# Side-chain swaps in a minibinder against a Chloroflexota DUF541 protein

The binder covered a surface of the DUF541 domain-containing protein from Chloroflexota where a helix, strands and a proline- and glycine-rich loop presented hydrophobic side chains among polar ones. The binder itself was a helical minibinder of 93 residues.

Target sequence: MTRRLLMPLAAGALAAAVLAAQPARANTMLQQNDQPFRRTVTVVGVGRATASPDIARVTLGVDIVNLRLSAALTEANRKTAAIMAALEKAGVEKKDIRTAEFNVFPQQSYGPSGPGPITGYRVINTMRVTVRDLDNAGAVLDAAINAGANTIQGLVFTIENVKAIEADAREDAMADAKARAEALASAAGAKVGRVLTISEIVSSSSPMPVFAAAPTGEGLGGGASITPGTQDVTIQVQVTYEIE

Starting binder sequence: MNEKEREVLKIMVEDYKALQEVFKQKGIKTLEEALYYHLKKFGPPKLGPEDYEEYKKIFKKRYGIEFDGERKISKEGFKKFVKDFKEIYKELE

A model of the two together, with the target as the first chain:
């Protein structure tokens, strides 16, 4: 009859182990409660804003070749002044005309052993023009060409103030976060309190240039009525609210 | 300096005056820098197709400046060129 000494000893060891483990787990839970305890909900709010282009930008000017350096520069300067005057007459304000490029190059032929003699001089003088009346963009281009422009890099339709769009998207993201937090808190029998933390993630796509690279010969005065390049801005905010 | 040599330098002064915006963009601040850049980048003056060889000969003979190939410019030749340029520039003021 009986291994009773072995059973009581084994039972006692198990009982002691169980009691020790329970106080250790309780202490661990108490240490977790040393953190600032707040009843919270954390959500991600998403805001989007889109806008149609409100301006057009074009780079235009002159590319002049002459045998004489001073003559090339004089002609380029004269035509540039005429172009600026024509743009202003067509309704472009001075603040919307900016020099983009001004360069002077010798023109050289290549001989059997490298560059040959200079055959002439080339002056490139271009400006970036902002057109605020999009219906007038064709007339602006025609005025520049008639005044002597022979370099046009095409029209790019864009949004001047992207930061205003970002502000709208941010406002919508915060509103969405609050609505999500209220839905979650209500489902749990709680109410949304004050904001504790906010983290913002900005994600945006630039508008694609609306056909700036197609043959510019047909693009003269072509007010493109098709403008697929709306700009989307997406803002995400991670917001933690106090509940109850 | 003979009449042809003076003519070439007068053209260089005219071109120098026309190039002021280029010098500004390149951060060129001294006359010597500007004239060295001018010779290296743009070569001898050009009034028409027939004048190039004549002006090239003048620069070679008087200043030892070659415009074919690597455009070699000696320090002594360049100093002489700058001196003559300043003289003509002053006369044209």
């Amino acid at each position: 009859m009986t291994r009773r000494l072995l059973m009581p000893l084994a039972a006692g060891a198990l009982a002691a182990a169980v009691l020790a483990a329970q106080p250790a787990r309780a202490n661990t839970m108490l240490q977790q409660n040393d953190q600032p305890f707040r009843r919270t909900v954390t959500v991600v709010g998403v805001g989007r804003a889109t806008a149609s282009p409100d301006i057009a930008r074009v780079t235009l000017g002159v590319d002049i070749v002459n045998l004489r350096l001073s003559a090339a520069l004089t002609e380029a300067n004269r035509k540039t002044a005429a172009i600026m005057a024509a743009l202003e007459k067509a309704g472009v304000e001075k603040k919307d005309i900016r020099t983009a490029e001004f360069n002077v190059f010798p023109q050289q032929s290549y001989g059997p052993s490298g560059p040959g003699p200079i055959t002439g001089y080339r002056v490139i003088n271009t400006m970036r023009v902002t057109v605020r009346d999009l219906d007038n963009a064709g007339a602006v281009l025609d005025a520049a060409i008639n005044a002597g422009a022979n370099t046009i890099q095409g029209l790019v339709f864009t949004i001047e103030n992207v930061k205003a769009i970002e502000a709208d998207a941010r406002e919508d993201a915060m509103a969405d976060a609050k609505a999500r937090a209220e839905a979650l808190a209500s489902a749990a029998g709680a109410k949304v309190g004050r904001v504790l933390t906010i983290s913002e993630i900005v994600s945006s796509s630039s508008p694609m240039p609306v056909f700036a690279a197609a043959p510019t010969g047909e693009g003269l005065g072509g007010g493109a009525s098709i403008t697929p390049g709306t700009q989307d801005v997406t803002i995400q905010v991670q917001v933690t609210y106090e509940i109850e | 300096m003979n009449e042809k040599e003076r003519e070439v330098l007068k053209i260089m002064v005219e071109d120098y005056k026309a190039l002021q915006e280029v010098f500004k963009q390149k951060g060129i601040k001294t006359l010597e820098e500007a004239l060295y850049y001018h010779l290296k980048k743009f070569g001898p003056p050009k009034l028409g197709p027939e004048d190039y060889e004549e002006y090239k000969k003048i620069f070679k003979k008087r200043y030892g400046i070659e415009f074919d190939g690597e455009r070699k410019i000696s320090k002594e030749g360049f100093k002489k060129f700058v001196k003559d340029f300043k003289e003509i520039y002053k006369e044209l003021e």

At the start, the binder's first helix lay against target R68, L69, S70, L73, F102 and V104, while its second helix, the following loop and its third helix extended the interface to target P106 and the stretch from P117 to Y121. All structures and outcomes here came from computation, not experiment. Each trial was compared with the parent sequence, meaning the best design up to that point.

## Trial 1: L47P

L47P was likely an improvement and was carried forward. In the loop after the binder's second helix, leucine had rested against target R68. Proline only grazed target L67 and R68, and binder K46 lost its hydrogen bond to the target I118 backbone. The contacts did not explain the gain, though proline may have stiffened the loop.

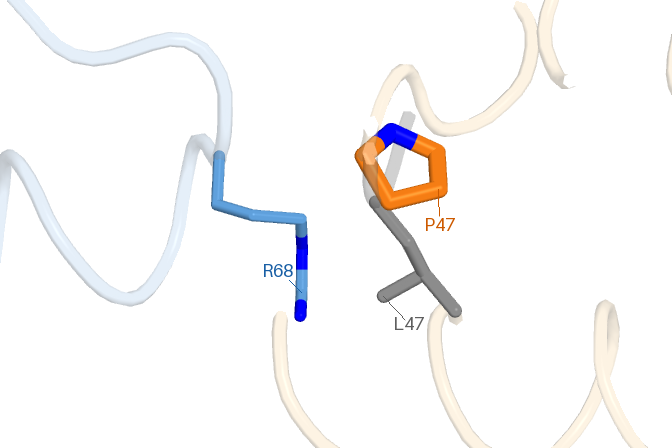
L47P beside target R68, with the old side chain in gray, the new one in orange and target residues in blue. Only one of the repeated predictions is pictured each time, with dashes for its possible hydrogen bonds; the text counts only contacts that most of the models share.

## Trial 2: K41Y, K46L and Y52F

When K41Y, K46L and Y52F went into the binder, predicted affinity fell, so they were dropped. Binder position 41 stayed marginal, and loop residue L46 added contact with target Y121. In the third helix, F52 lacked the hydroxyl that had bonded to the target I118 backbone. Binder V22 and F42 also lost packing against target V104 and Y121, respectively. No single swap could be blamed.

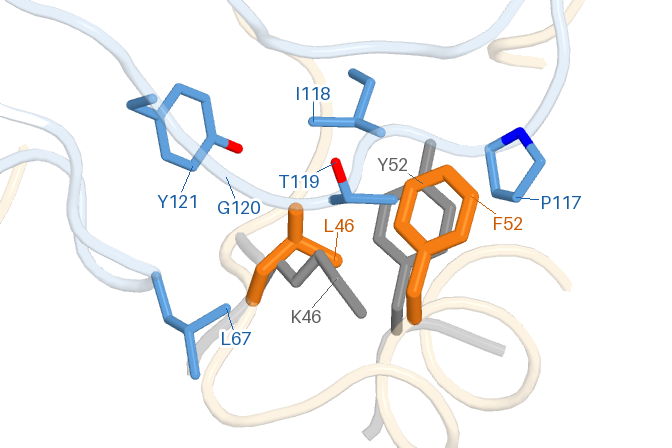
K46L and Y52F with target L67 and P117 through Y121.

## Trial 3: F42H

Set against the parent sequence, the F42H variant was predicted to bind far more weakly and was discarded. This second-helix phenylalanine had nestled among target L69, V104, P106 and Y121. With histidine, the binder could not be placed reliably, suggesting that a smaller, polar ring suited this hydrophobic patch poorly.

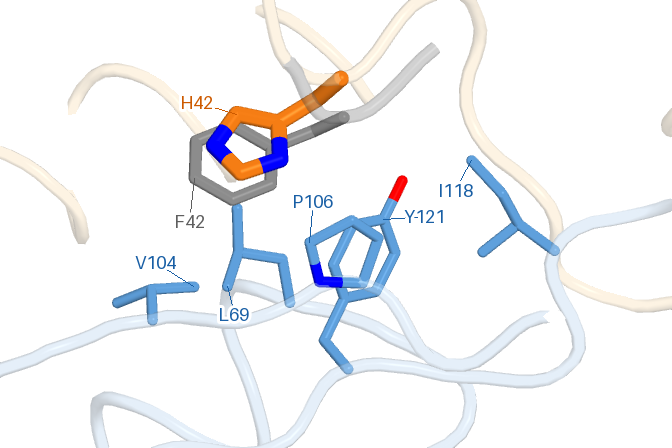
F42H with target L69, V104, P106, I118 and Y121.

## Trial 4: D15L

D15L was flagged as probably far looser than the parent sequence and was rejected. From the first helix, aspartate had formed a salt bridge with target R68 and hydrogen bonds to the backbone and side chain of target S70. Leucine could offer neither kind of bond, which may be why no dependable binding pose emerged.

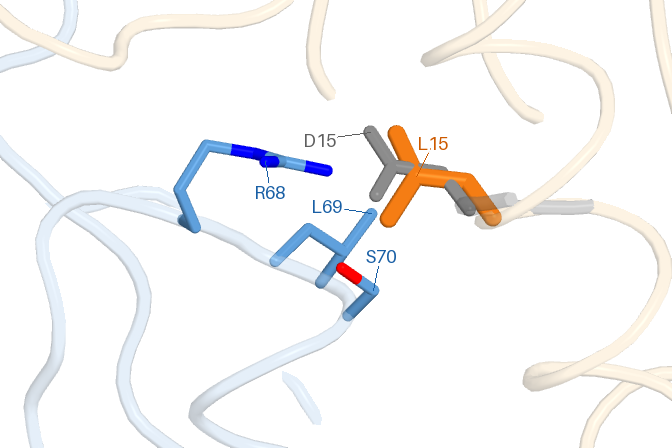
D15L overlaid on the earlier design's pose, with target R68, L69 and S70.

## Trial 5: E21N

E21N was likely a wash, and glutamate stayed. Both side chains leaned on target F102 from the first helix, so that contact apparently did not need a negative charge.

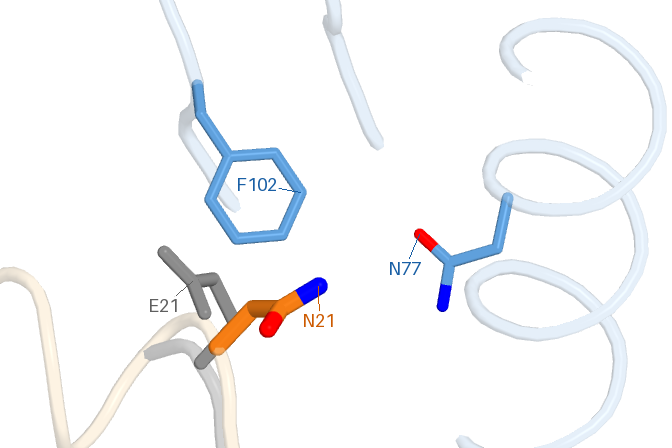
E21N with target N77 and F102.

## Trial 6: K41L

Putting K41L into the binder sent predicted affinity sharply down, and the swap was dropped. The second-helix lysine had merely brushed target V104 and P106, yet the leucine variant had no trustworthy placement. Such faint contacts did not account for so large a loss.

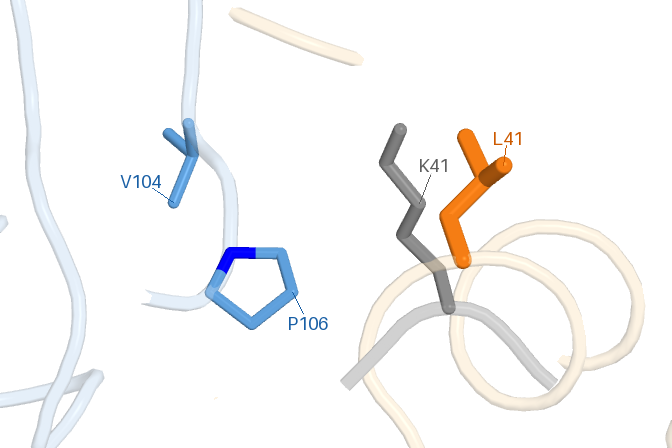
K41L with target V104 and P106.

## Trial 7: V22F

Compared with the parent sequence, the V22F variant showed superior computed binding and replaced it. Valine in the first helix had touched target F102 and V104. Phenylalanine kept both and added target N103, plausibly because its broad ring covered more of the strand.

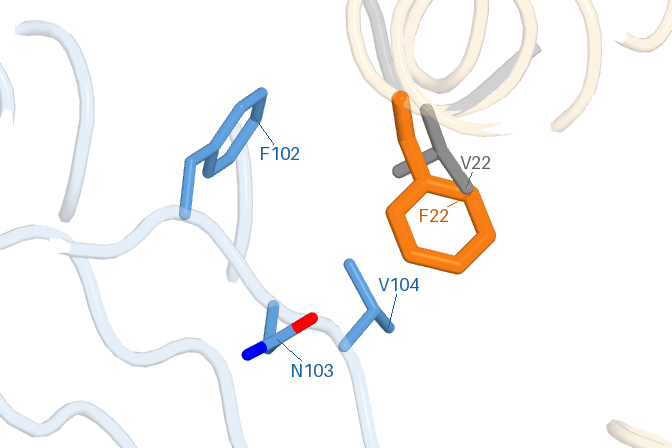
V22F with target F102, N103 and V104.

## Trial 8: Q25Y

Q25Y registered as probably tighter than the parent sequence and was kept. Glutamine, one helical turn beyond binder F22, had hardly reached target F102, whereas tyrosine lay against both target T99 and F102. The added aromatic packing seemingly outweighed the contacts lost between binder L19 and target L69, and between binder F42 and target P106.

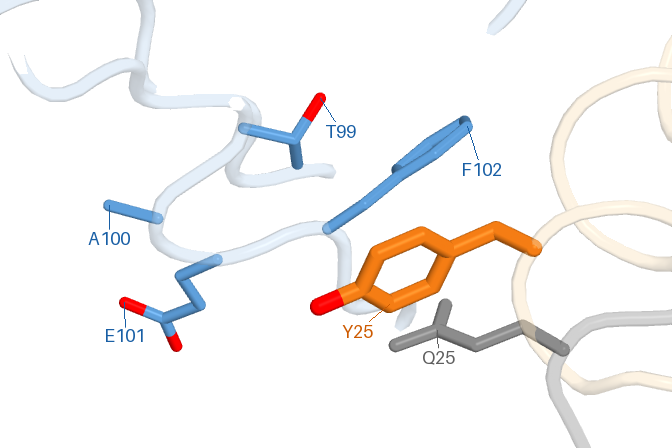
Q25Y with target T99 through F102.

## Trial 9: F42M

F42M likely made no real difference and was not adopted. Methionine held on to target V104 but gave up target L69 and the backbone hydrogen bond to target Y121. Binder K26 also lost a hydrogen bond to target N103. Taken with F42H, this suggested that hydrophobic character mattered more here than a ring.

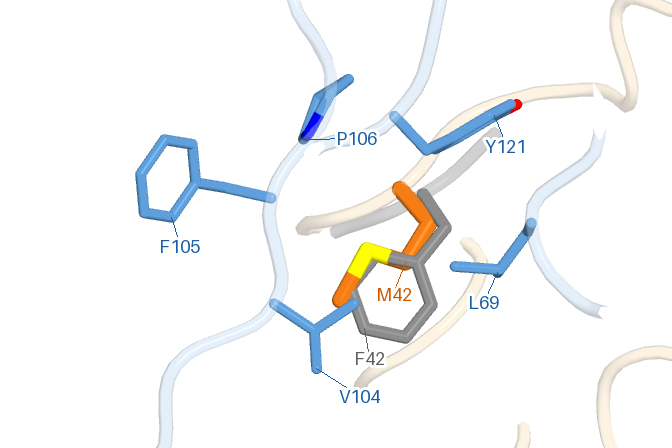
F42M with target L69, V104, F105, P106 and Y121.

## Trial 10: E14H

With E14H in the binder, modelled affinity fell, and the parent sequence stood. The first-helix glutamate had formed a salt bridge with target R68 and pressed against target S70. Histidine only skimmed that serine and, being mostly neutral, was probably a poor partner for the arginine.

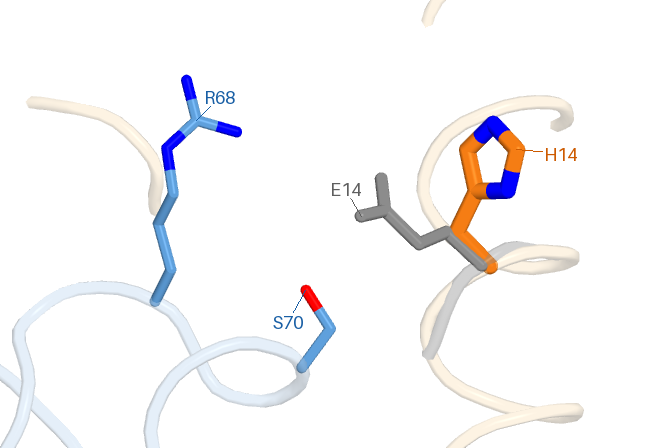
E14H with target R68 and S70.

## Trial 11: M12A, E21P and K41E

The variant carrying M12A, E21P and K41E was predicted to bind better than the parent sequence, and all three swaps were carried forward. In the first helix, position 12 still made no lasting target contact, while P21 settled against target N77 and F102, where glutamate by then only grazed the latter. Binder position 41 remained at the fringe of target P106.

Elsewhere, binder H38 gained target L69 and binder P49 gained target L67 and T119, while hydrogen bonds from binder K26 to target N103 and binder P44 to target Y121 disappeared. The binder may have shifted its seating, but no swap could be credited alone.

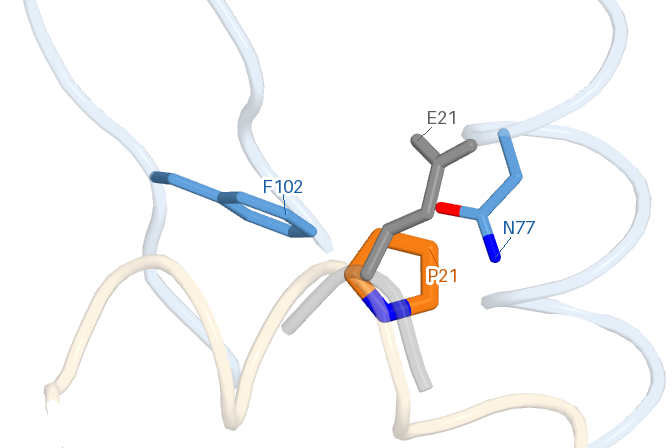
E21P with target N77 and F102.

## Trial 12: D15T, P49R and R71K

D15T, P49R and R71K together were flagged as probably much looser than the parent sequence and were discarded. Binder D15 had bonded to the target S70 backbone, third-helix P49 had sat against target L67 and T119, and loop residue R71 had bonded to target Q108. The variant yielded no reliable complex. That echoed D15L, although the other swaps could also have been responsible.

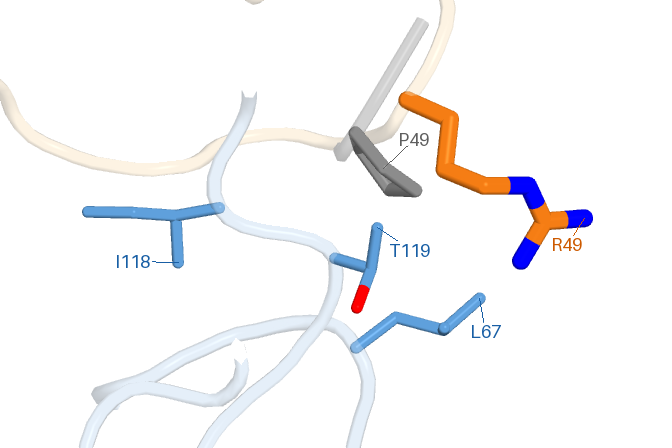
P49R overlaid on the earlier design's pose, with target L67, I118 and T119.

## Trial 13: Y52F

Y52F alone was likely a wash, so tyrosine remained. Either ring lay against target P117 and I118. In this parent sequence the tyrosine made no hydrogen bond to the target, which may explain why its hydroxyl was dispensable.

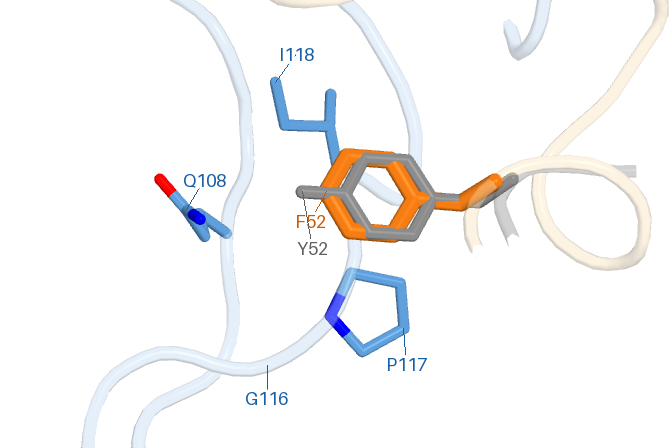
Y52F with target Q108, G116, P117 and I118.

## Trial 14: L19Q, F22H and K46Y

Once L19Q, F22H and K46Y were introduced, expected affinity dropped, and none was kept. First-helix Q19 touched target L69 as well as L73, H22 traded contact with target N103 for a hydrogen bond to the target F102 backbone, and Y46 retained lysine's contacts with target I118. Binder H38 lost target L69, and binder F42 lost its bond to target Y121. Burying polar groups against hydrophobic residues may have been costly, but the swaps were not separated.

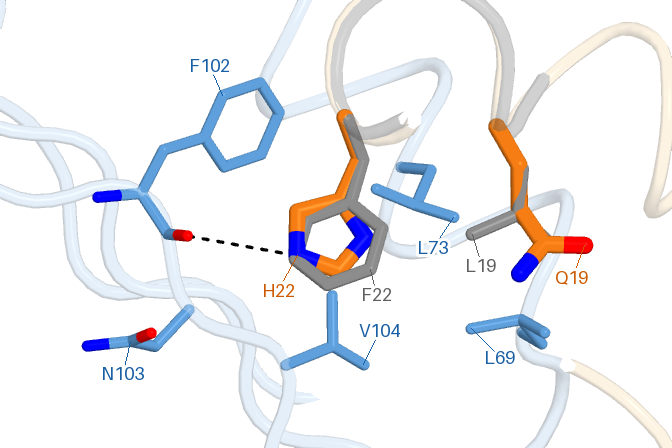
F22H and L19Q with target L69, L73 and F102 through V104.

## Trial 15: F22M, F42M and P47V

Set against the parent sequence, the variant with F22M, F42M and P47V had inferior computed binding and was set aside. Binder M22 reached the same strand residues as phenylalanine, M42 lost target L69, and V47 replaced a backbone hydrogen bond to target R68 with packing. Binder K26 regained its bond to target N103. F42M alone had been neutral in an earlier parent sequence, so the cost may have come from the other swaps or the combination.

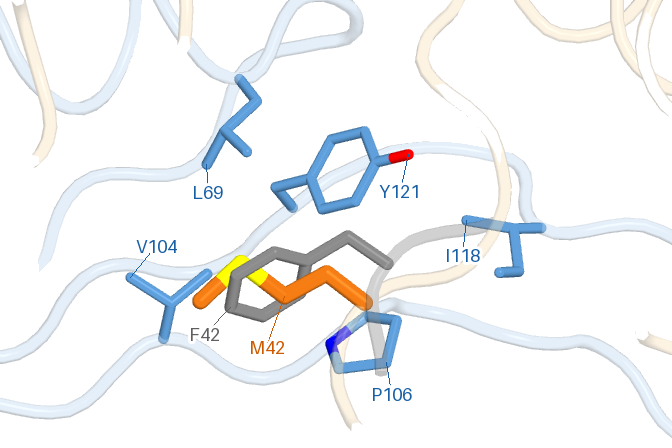
F42M with target L69, V104, P106, I118 and Y121.

## Trial 16: L19D

L19D came out as probably far looser than the parent sequence and was rejected. Leucine had rested on target L73, and with aspartate no convincing pose was found. A likely reason was the cost of burying a charge against a hydrophobic side chain.

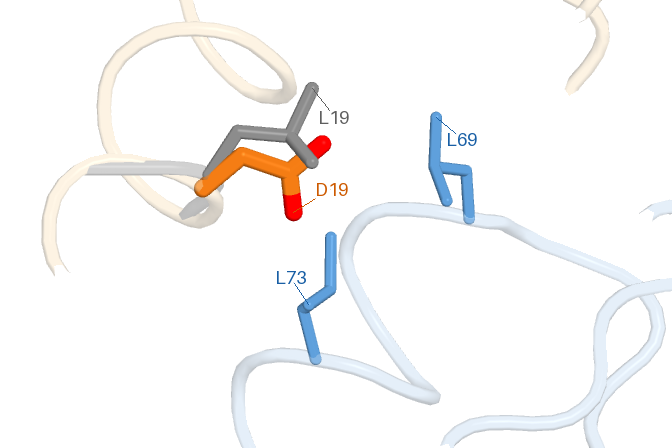
L19D overlaid on the earlier design's pose, with target L69 and L73.

## Trial 17: P47E

P47E was likely neutral, and proline stayed. Glutamate exchanged a backbone hydrogen bond to target R68 for a salt bridge with the same residue. The new charge pair may simply have offset the lost bond and proline's rigidity.

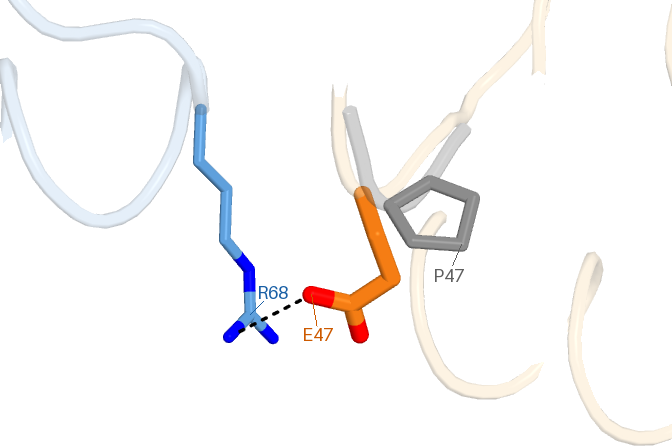
P47E with target R68.

## The combined swaps: M12A, E21P, V22F, Q25Y, K41E and L47P

The best design came from trial 11. It was predicted to bind far better than the starting binder, and its interface was modelled with confidence.

Final binder sequence: MNEKEREVLKIAVEDYKALQPFFKYKGIKTLEEALYYHLKEFGPPKPGPEDYEEYKKIFKKRYGIEFDGERKISKEGFKKFVKDFKEIYKELE

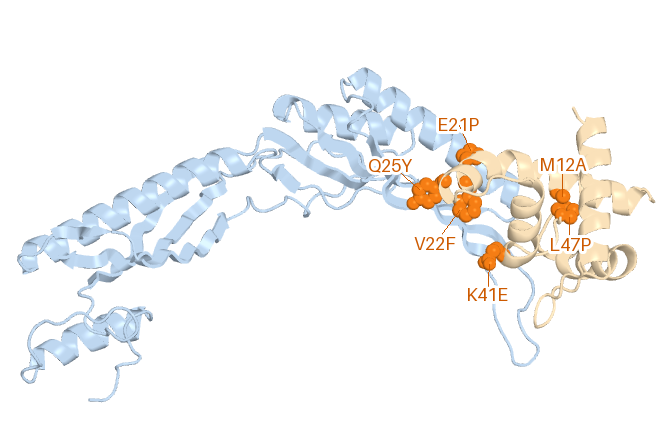
The whole final complex, with the target in pale blue, the binder in pale orange and side chains that differ from the start as orange spheres.

## What this target wanted from a binder

Along the binder's first helix, the predictions favored acidic E14 and D15 facing target R68 and S70, hydrophobic L19 against target L73, and large aromatic residues at 22 and 25 over the target strand around F102. Binder P21 also packed there, though it arrived with other swaps. Binder position 42 needed a sizeable hydrophobic side chain near target V104, either phenylalanine or methionine. The edges were more tolerant: proline or glutamate served at binder position 47, and tyrosine or phenylalanine at 52.

The predictions argued against removing the acids at binder positions 14 and 15, placing aspartate at 19 or histidine at 42, and using leucine at 41, even though that position scarcely met the target.